# Reading a Binder Interface, One Step at a Time

An arginine stands in the loop between a helix and a strand, long, positively charged and within reach of a binder. Around it lie polar helix residues and a strand whose backbone can pair with another strand. This is the site on a DUF5753 domain-containing protein from Mycobacteriaceae. Structures and outcomes here are computed; nothing was measured in the laboratory.

Target sequence: MGLQDDAARMLVEALSRRRLGTSMAHGMTPSVSITAYPHATVYFKLDGLGGLRTEFVFDGRPPEILNYMPTAADADALADYTLKRVAGEGGRPPA

Starting binder sequence: PLSEEEALDLIHMIVSSDVYSFEELRDFAEELRKKNPEAEVKVEPDGDKLLLRVEVTYIAEDGEPEDLIIDMTVAENGDVEITVQFIPH

Predicted structure:
């Protein structure tokens, strides 16, 4: 079990505390995604190097991509931003 | 029904389970049934994979009931997917 797997689990739990549905996969390419919040799908891709790519896909809009390089995911801050973004309210991405 | 905290504890137990085989998934399902008597726990084939589904009602912080549905699939090669859904009543 690697640090990337621990980060994925913490992210699923943080998203769940905000009642955002999730999907988590283990295998050759570990990933987390959320089930669409009425009109949005969000993907979190762990890159194996400590980076995290977040991709917001909204109905009728171009994808929005957010990248940052935590030593471990700040799961609660990212989950807060994700909830605000999918609910249609803007916010600052985590630092 | 579960409290919101108990629902989150159930999610933690499942995402932290380290289940990677059909035998482990079946054993885990029995553990879930023992520890979570209010939950409906089913194990069913899903093509060449094995699917564990856990369903339970919980009371959200606002006092409204919601369903929690957790699916866990294990493939023969040990690939695992976990899906968590929150469905308002």
């Amino acid at each position: 079990m690697g640090l990337q797997d621990d980060a994925a689990r913490m992210l699923v739990e943080a998203l769940s505390r905000r009642r955002l549905g999730t999907s988590m996969a283990h295998g050759m390419t570990p990933s987390v995604s959320i089930t669409a919040y009425p009109h949005a799908t969000v993907y979190f891709k762990l890159d194996g190097l400590g980076g995290l790519r977040t991709e917001f896909v909204f109905d009728g809009r171009p994808p929005e991509i957010l990248n940052y390089m935590p030593t471990a995911a700040d799961a609660d801050a990212l989950a807060d931003y994700t909830l605000k973004r999918v609910a249609g309210e803007g916010g600052r991405p985590p630092a | 029904p579960l409290s919101e905290e108990e629902a989150l504890d159930l999610i933690h137990m499942i995402v932290s389970s380290d289940v990677y085989s059909f035998e482990e998934l079946r054993d885990f399902a029995e553990e879930l049934r023992k520890k979570n008597p209010e939950a409906e726990v089913k194990v069913e084939p899903d093509g060449d994979k094995l699917l564990l589904r856990v369903e339970v009602t919980y009371i959200a912080e606002d006092g409204e009931p919601e369903d929690l549905i957790i699916d866990m699939t294990v493939a023969e090669n040990g690939d695992v997917e976990i899906t968590v859904q929150f469905i308002p009543h």

The arginine is the target's Arg19. In the starting model, the binder's Glu66 forms a salt bridge with it and Phe86 packs against it. The binder's last strand pairs with target residues Thr22 to His26, while its first helix lies near Ser16, Arg17 and Glu13. Each step makes two substitutions in the running best, so a result belongs to the pair. Try guessing each answer before reading on.

## Step 1: Positions 12 and 82

What happens if histidine 12 changes to serine and isoleucine 82 to phenylalanine? On the binder's first helix, His12 hydrogen-bonds to the target's Glu13 and packs against it. On the last strand, Ile82 packs on Met24 and pairs with it through the backbone.

The pair is much less likely to bind, by the model, and the running best stays. The new complex has no reliable placement, so its contacts cannot be read. Serine's smaller side chain may give up some of histidine's contact with Glu13.

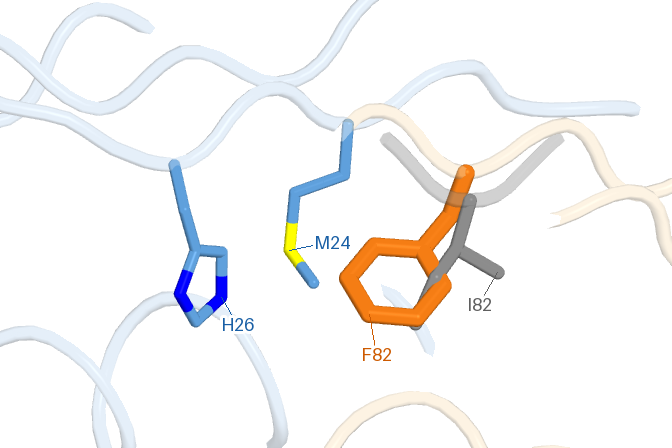
Isoleucine 82 to phenylalanine, with the old side chain in gray, the new one in orange and the target's Met24 and His26 in blue. In every panel, a dashed line is a polar contact in that particular model; some don't hold up in repeat predictions, and the text doesn't count them.

## Step 2: Positions 66 and 80

Can glutamate 66 become arginine while valine 80 becomes proline? Glu66 makes the salt bridge with the target's Arg19. Val80, on the last strand, packs on His26 and shares a backbone-to-backbone hydrogen bond with it.

The calculation strongly disfavors the change, which is not kept. Again the model gives no trustworthy pose. A likely problem is charge: arginine 66 would put a second positive group near Arg19. Proline is also a poor fit for strand pairing, and the two effects cannot be separated here.

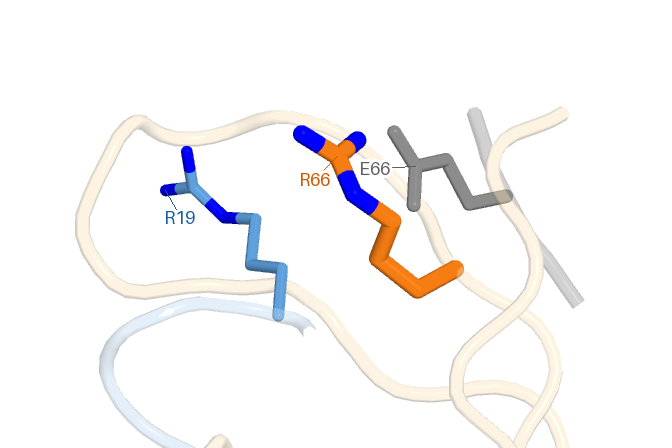
Glutamate 66 to arginine, shown with the target's Arg19.

## Step 3: Positions 79 and 86

What do aspartate 79 to histidine and phenylalanine 86 to asparagine do? Asp79 only grazes the target's His26. Phe86, near the end of the last strand, packs on Ser16, Arg19, Leu20 and Gly21.

The modelled interface deteriorates, and the running best is unchanged. His79 now packs on Met28, but Asn86 keeps only light contact with Ser16 and Arg19. The smaller, polar asparagine probably covers this patch less well than phenylalanine.

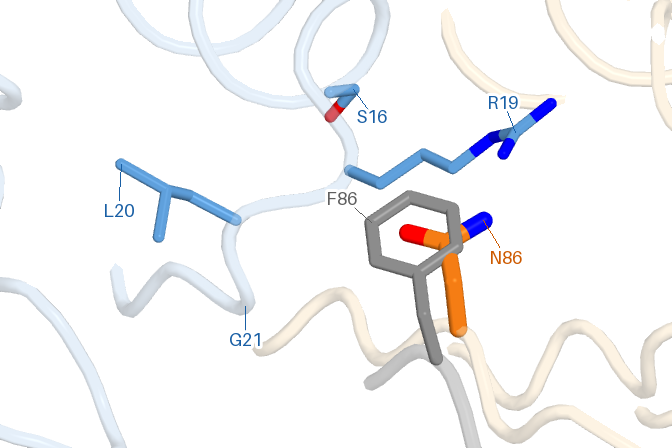
Phenylalanine 86 to asparagine, beside the target's Ser16, Arg19, Leu20 and Gly21.

## Step 4: Positions 11 and 18

Would isoleucine 11 to tyrosine and aspartate 18 to valine help? Ile11, on the first helix, lightly touches the target's Ser16. Asp18, in the loop that follows, forms a salt bridge with Arg9.

This step is expected to reduce affinity sharply, so it is set aside. No dependable pose emerges. Valine carries no charge and cannot replace the salt bridge, which may be part of the loss.

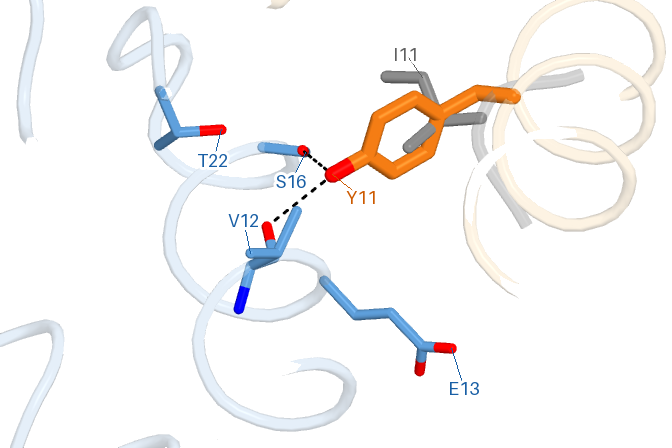
Isoleucine 11 to tyrosine, with the target's Val12, Glu13, Ser16 and Thr22.

## Step 5: Positions 72 and 83

How does the model respond to methionine 72 to tyrosine and threonine 83 to aspartate? Met72 has no steady contact with the target. Thr83, on the pairing strand, brushes Thr22 and Ser23.

The pair is much more likely to bind, by the model, and becomes the running best. Asp83 now hydrogen-bonds to the target's Ser23 and packs on it, a plausible source of the gain. Tyr72 still has no steady target contact, so its share is unknown.

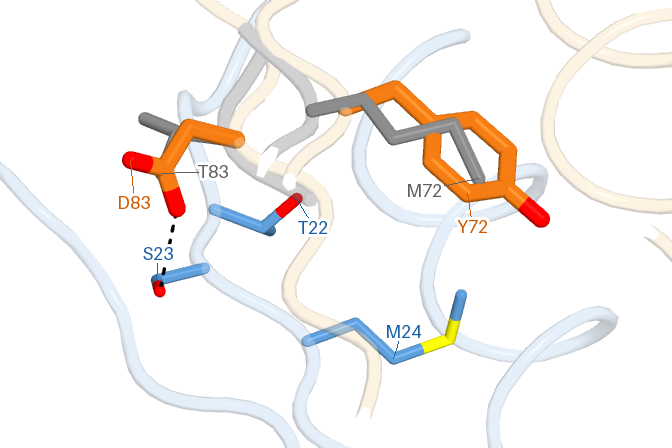
Threonine 83 to aspartate and methionine 72 to tyrosine, near the target's Thr22, Ser23 and Met24.

## Step 6: Positions 60 and 80

What if alanine 60 becomes asparagine and valine 80 becomes serine? Ala60 barely reaches the target's Arg19. Val80 pairs with His26 through the backbone and packs on it.

The step is expected to enhance affinity, and both substitutions are carried forward. Asn60 touches Arg19 as lightly as alanine did. Ser80 keeps the backbone hydrogen bond but not the packing, while the binder's Tyr20 now packs on His26. That aromatic contact may compensate for the lost one.

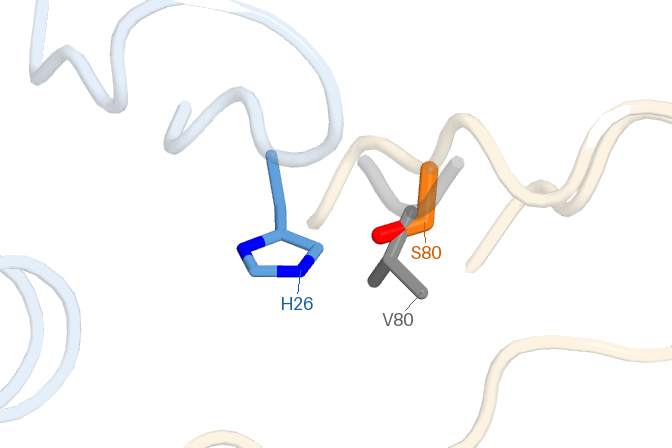
Valine 80 to serine, opposite the target's His26.

## Step 7: Positions 11 and 58

Does a larger side chain help at position 58? Here tyrosine 58 changes to tryptophan and isoleucine 11 to alanine. Ile11 grazes the target's Ser16, and Tyr58 grazes Arg19.

The calculation strongly disfavors the pair, and the running best stands. Trp58 does pack on Arg19, but Ala11 loses steady contact. Val15 shifts from Glu13 to Val12, Tyr20 leaves His26, and Phe86 leaves Gly21. The new contact apparently does not repay these losses.

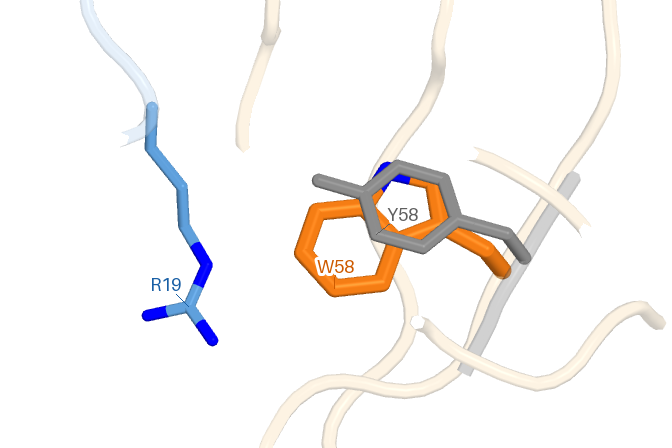
Tyrosine 58 to tryptophan, against the target's Arg19.

## Step 8: Positions 81 and 83

Can glutamate 81 become phenylalanine while aspartate 83 becomes glutamate? Both original side chains hydrogen-bond to the target's Ser23, and Asp83 also packs on it.

The modelled interface deteriorates badly, so neither substitution is kept. Phe81 packs on Ser23 and Ala25, and Glu83 packs on Ser23, but both hydrogen bonds are gone. Glutamate has the same charge as aspartate but is longer, which may suit this spot less well.

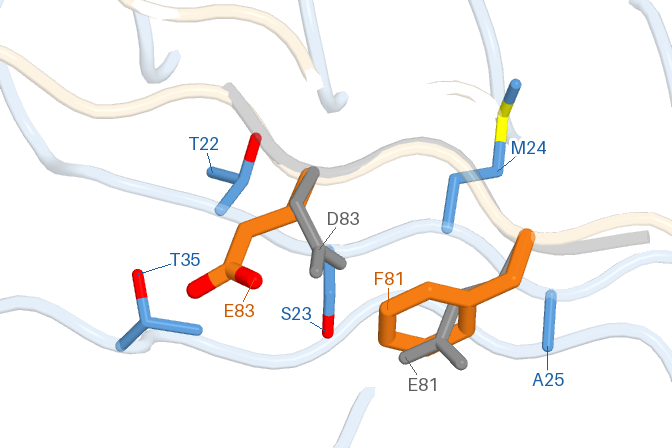
Glutamate 81 to phenylalanine and aspartate 83 to glutamate, with the target's Thr22, Ser23, Met24, Ala25 and Thr35.

## Step 9: Positions 11 and 16

What follows from isoleucine 11 to serine and serine 16 to isoleucine? Both sit on the first helix. Ile11 lightly touches the target's Ser16, while the binder's own Ser16 brushes Met1 and Arg9.

By the model, the pair is far less likely to bind, and it is dropped. Ser11 still touches lightly. Ile16 packs on Arg9, and the backbones of residues 16 and 17 hydrogen-bond to it. Meanwhile Val15 gains Val12 but loses Glu13 and Met24, and Phe86 loses Gly21. The helix contacts appear to have been rearranged at a net cost.

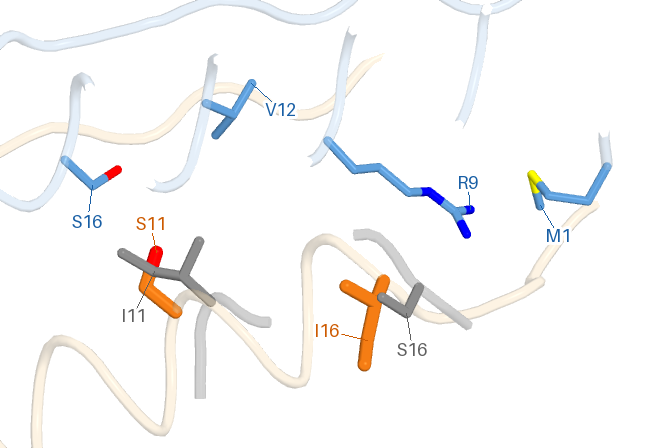
Serine 16 to isoleucine and isoleucine 11 to serine, near the target's Met1, Arg9, Val12 and Ser16.

## Step 10: Positions 18 and 83

Is serine enough at position 83? This step changes aspartate 83 to serine and aspartate 18 to lysine. In the running best, Asp83 hydrogen-bonds to and packs on the target's Ser23; Asp18 now only brushes Met1.

A large loss of affinity is expected, and the running best remains. Ser83 packs on Ser23 without the hydrogen bond. Lys18 lightly touches Arg9, where two positive charges may repel. Contacts from Val15 to Glu13 and Tyr20 to His26 also disappear.

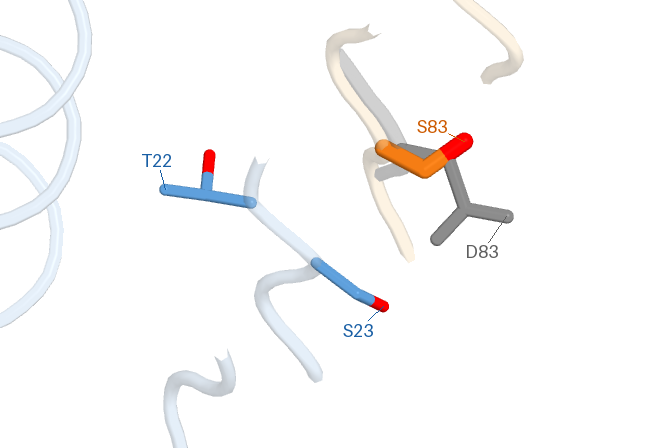
Aspartate 83 to serine, beside the target's Thr22 and Ser23.

## Step 11: Positions 4 and 18

What if glutamate 4 and aspartate 18 both become tyrosine? Glu4, early in the first helix, holds a salt bridge with the target's Arg19. Asp18 lies lightly against Met1.

The calculation disfavors the change, which is not adopted. Tyr4 hydrogen-bonds to the backbone of Arg17, and Tyr18 packs on Met1. The binder's Asp62 forms a salt bridge with Arg19, yet Leu8 no longer packs on Ser16. Since Arg19 still has an acidic partner, the contacts do not clearly explain the result.

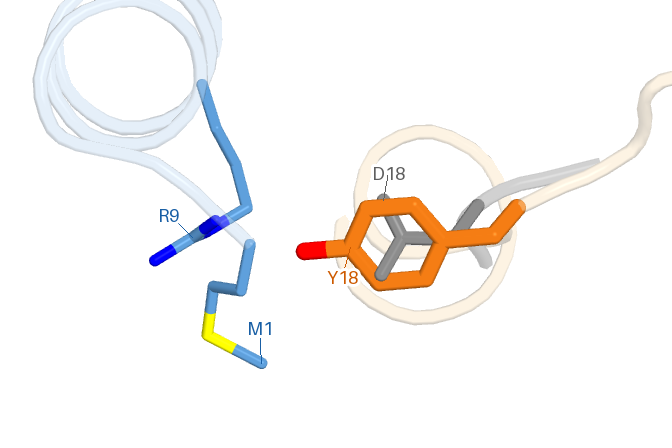
Aspartate 18 to tyrosine, with the target's Met1 and Arg9.

## Step 12: Positions 18 and 86

Could aspartate 18 to isoleucine and phenylalanine 86 to serine work together? Asp18 brushes the target's Met1. Phe86 packs on Ser16, Arg19, Leu20 and Gly21.

The model makes this pair much less likely to bind, and the running best is retained. It offers no reliable pose to inspect. Serine is far smaller than phenylalanine and would probably leave much of that patch uncovered.

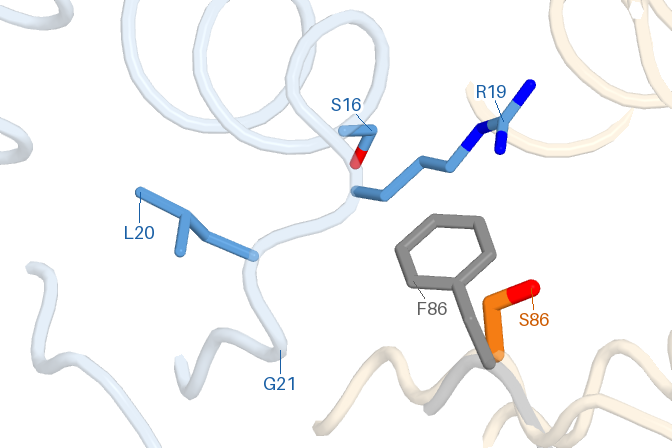
Phenylalanine 86 to serine, with the target's Ser16, Arg19, Leu20 and Gly21.

## Step 13: Positions 15 and 86

Will a larger aromatic ring do better? Phenylalanine 86 changes to tryptophan and valine 15 to threonine. Phe86 covers the same four target residues; Val15, on the first helix, packs on Arg9, Glu13 and Met24.

The modelled interface deteriorates strongly, so the pair is rejected. Trp86 keeps Ser16, Arg19 and Leu20 and hydrogen-bonds to the backbone of Leu20, but loses Gly21. Thr15 loses Glu13, Tyr20 loses His26, and Ile82 no longer packs on Met24. Tryptophan's extra bulk may fit poorly here.

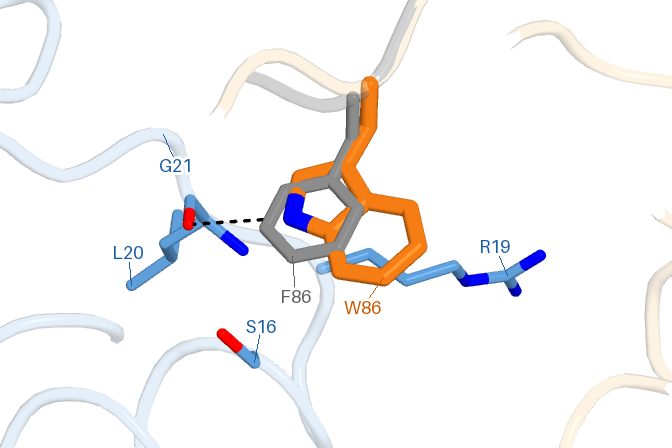
Phenylalanine 86 to tryptophan, against the target's Ser16, Arg19, Leu20 and Gly21.

## Step 14: Positions 84 and 86

Can leucine serve at both 84 and 86, replacing valine and phenylalanine? Val84 pairs with the target's Thr22 through the backbone. Phe86 packs on Ser16, Arg19, Leu20 and Gly21.

The result is expected to reduce affinity, and the running best holds. Leu84 preserves the backbone pairing, but Leu86 packs only on Arg19. Asn60 and Asp62 gain contacts with Arg19, the latter a salt bridge. Leucine, without an aromatic ring, seems to cover the patch less fully.

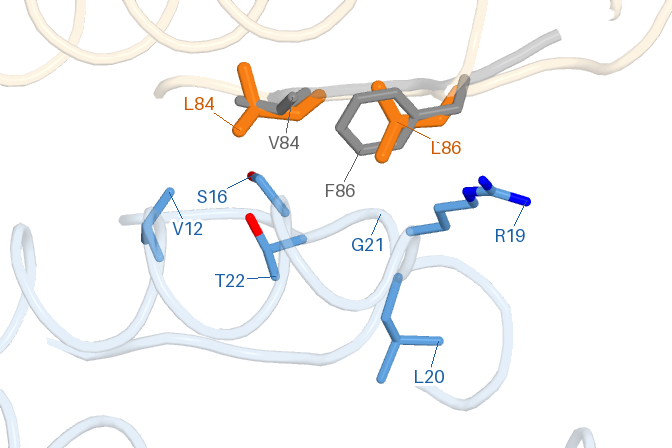
Phenylalanine 86 to leucine and valine 84 to leucine, near the target's Val12, Ser16, Arg19, Leu20, Gly21 and Thr22.

## Step 15: Positions 61 and 83

What do glutamate 61 to alanine and aspartate 83 to methionine change? Glu61, in a loop, barely touches the target's Arg19. Asp83 hydrogen-bonds to Ser23 and packs on it.

This pair is strongly disfavored by the calculation and goes no further. Ala61 still grazes Arg19, while Met83 only brushes Thr22 and Ser23. Methionine's nonpolar side chain cannot replace aspartate's hydrogen bond, a likely part of the loss.

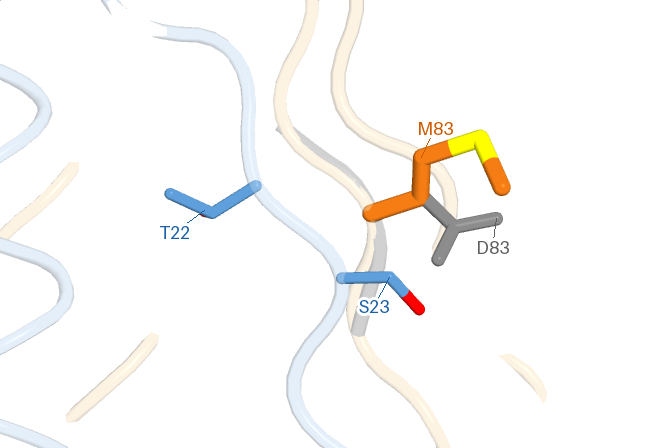
Aspartate 83 to methionine, with the target's Thr22 and Ser23.

## Step 16: Positions 18 and 81

How much depends on the charges at 18 and 81? Aspartate 18 changes to glutamine and glutamate 81 to threonine. Asp18 lightly touches the target's Met1; Glu81 hydrogen-bonds to Ser23.

The predicted affinity is essentially unchanged, so the running best stays. Gln18 packs on Met1, and Thr81 packs on Ala25 without the hydrogen bond to Ser23. The new packing may offset that loss.

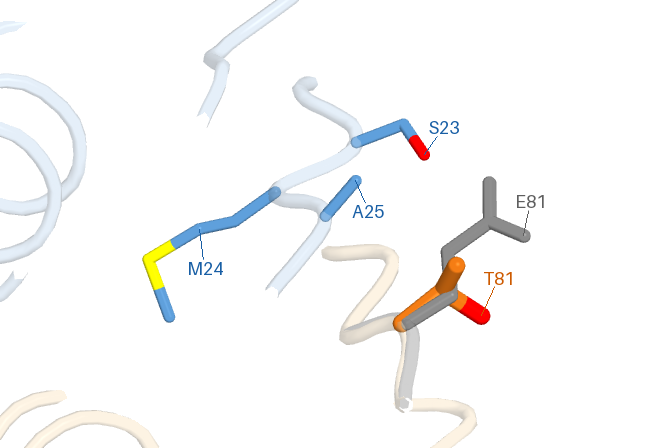
Glutamate 81 to threonine, beside the target's Ser23, Met24 and Ala25.

## Step 17: Positions 66 and 86

Can histidine replace phenylalanine 86 while glutamate 66 becomes proline? Glu66 now only grazes the target's Arg19, whereas Phe86 packs on Ser16, Arg19, Leu20 and Gly21.

The pair is much less likely to bind, by the model, and is discarded. Pro66 has no steady contact, and His86 packs only on Arg19. Asn60 packs there too, and Asp62 adds a salt bridge, but Val15 loses Glu13 and Ile82 loses its packing on Met24. Histidine is aromatic but more polar than phenylalanine, which may suit the patch less.

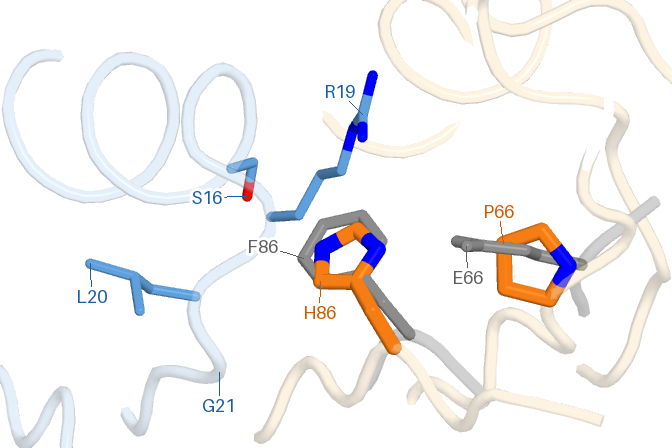
Phenylalanine 86 to histidine and glutamate 66 to proline, with the target's Ser16, Arg19, Leu20 and Gly21.

## Step 18: Positions 12 and 61

Is asparagine a fair stand-in for histidine 12, with glutamate 61 changed to tryptophan? His12 hydrogen-bonds to the target's Glu13 and packs on it. Glu61 barely touches Arg19.

The modelled interface deteriorates, and the running best is kept. Asn12 still packs on Glu13 but makes no hydrogen bond, and Val15 loses its contact there. Trp61 touches Arg19 no more firmly than glutamate did. The weaker hold on Glu13 may contribute.

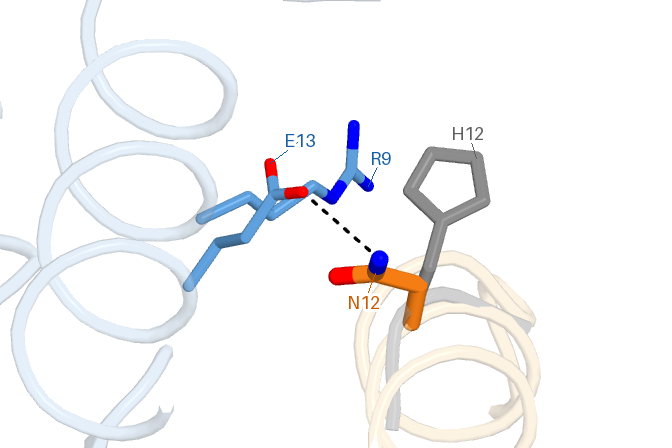
Histidine 12 to asparagine, near the target's Arg9 and Glu13.

## What this target wants from a binder

The best design overall is the one reached in step 6. It carries tyrosine 72, aspartate 83, asparagine 60 and serine 80, and the calculation strongly favors it over the start.

Final binder sequence: PLSEEEALDLIHMIVSSDVYSFEELRDFAEELRKKNPEAEVKVEPDGDKLLLRVEVTYINEDGEPEDLIIDYTVAENGDSEIDVQFIPH

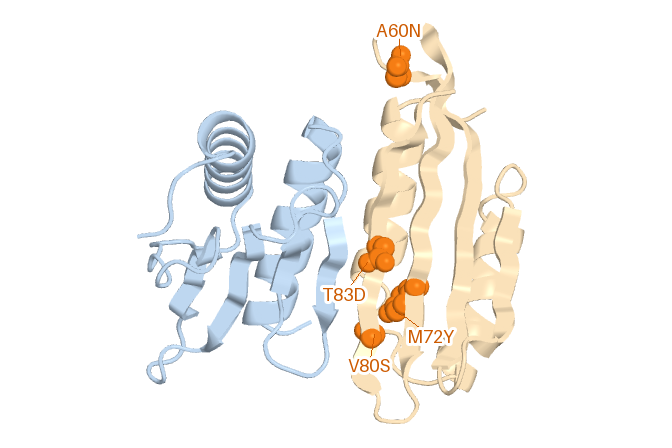
The whole final complex, with the target in pale blue, the binder in pale orange and the side chains that differ from the start as orange spheres.

The predictions favor a strand that pairs with the target's Thr22, Met24 and His26 through binder residues 84, 82 and 80. Serine works at 80, in company with asparagine 60; avoid proline there. Keep isoleucine at 82, though its one replacement came with another change.

At 83, aspartate is the choice: threonine, glutamate, serine and methionine all fare worse in their pairings, and none shows its hydrogen bond to Ser23. Position 81 is more forgiving, since threonine is tolerated alongside glutamine 18.

At 86, use phenylalanine to cover Ser16, Arg19, Leu20 and Gly21. Asparagine, serine, tryptophan, leucine and histidine all lose ground, though always with a partner substitution.

On the helix, favor histidine at 12 for Glu13, valine at 15, and glutamate at 4 for Arg19. Keep isoleucine at 11 too, although its light contact does not explain why. Near Arg9, avoid lysine at 18; valine, isoleucine and tyrosine also do poorly there, while glutamine is tolerated. Above all, a new contact is no guarantee of a better prediction when established ones are lost.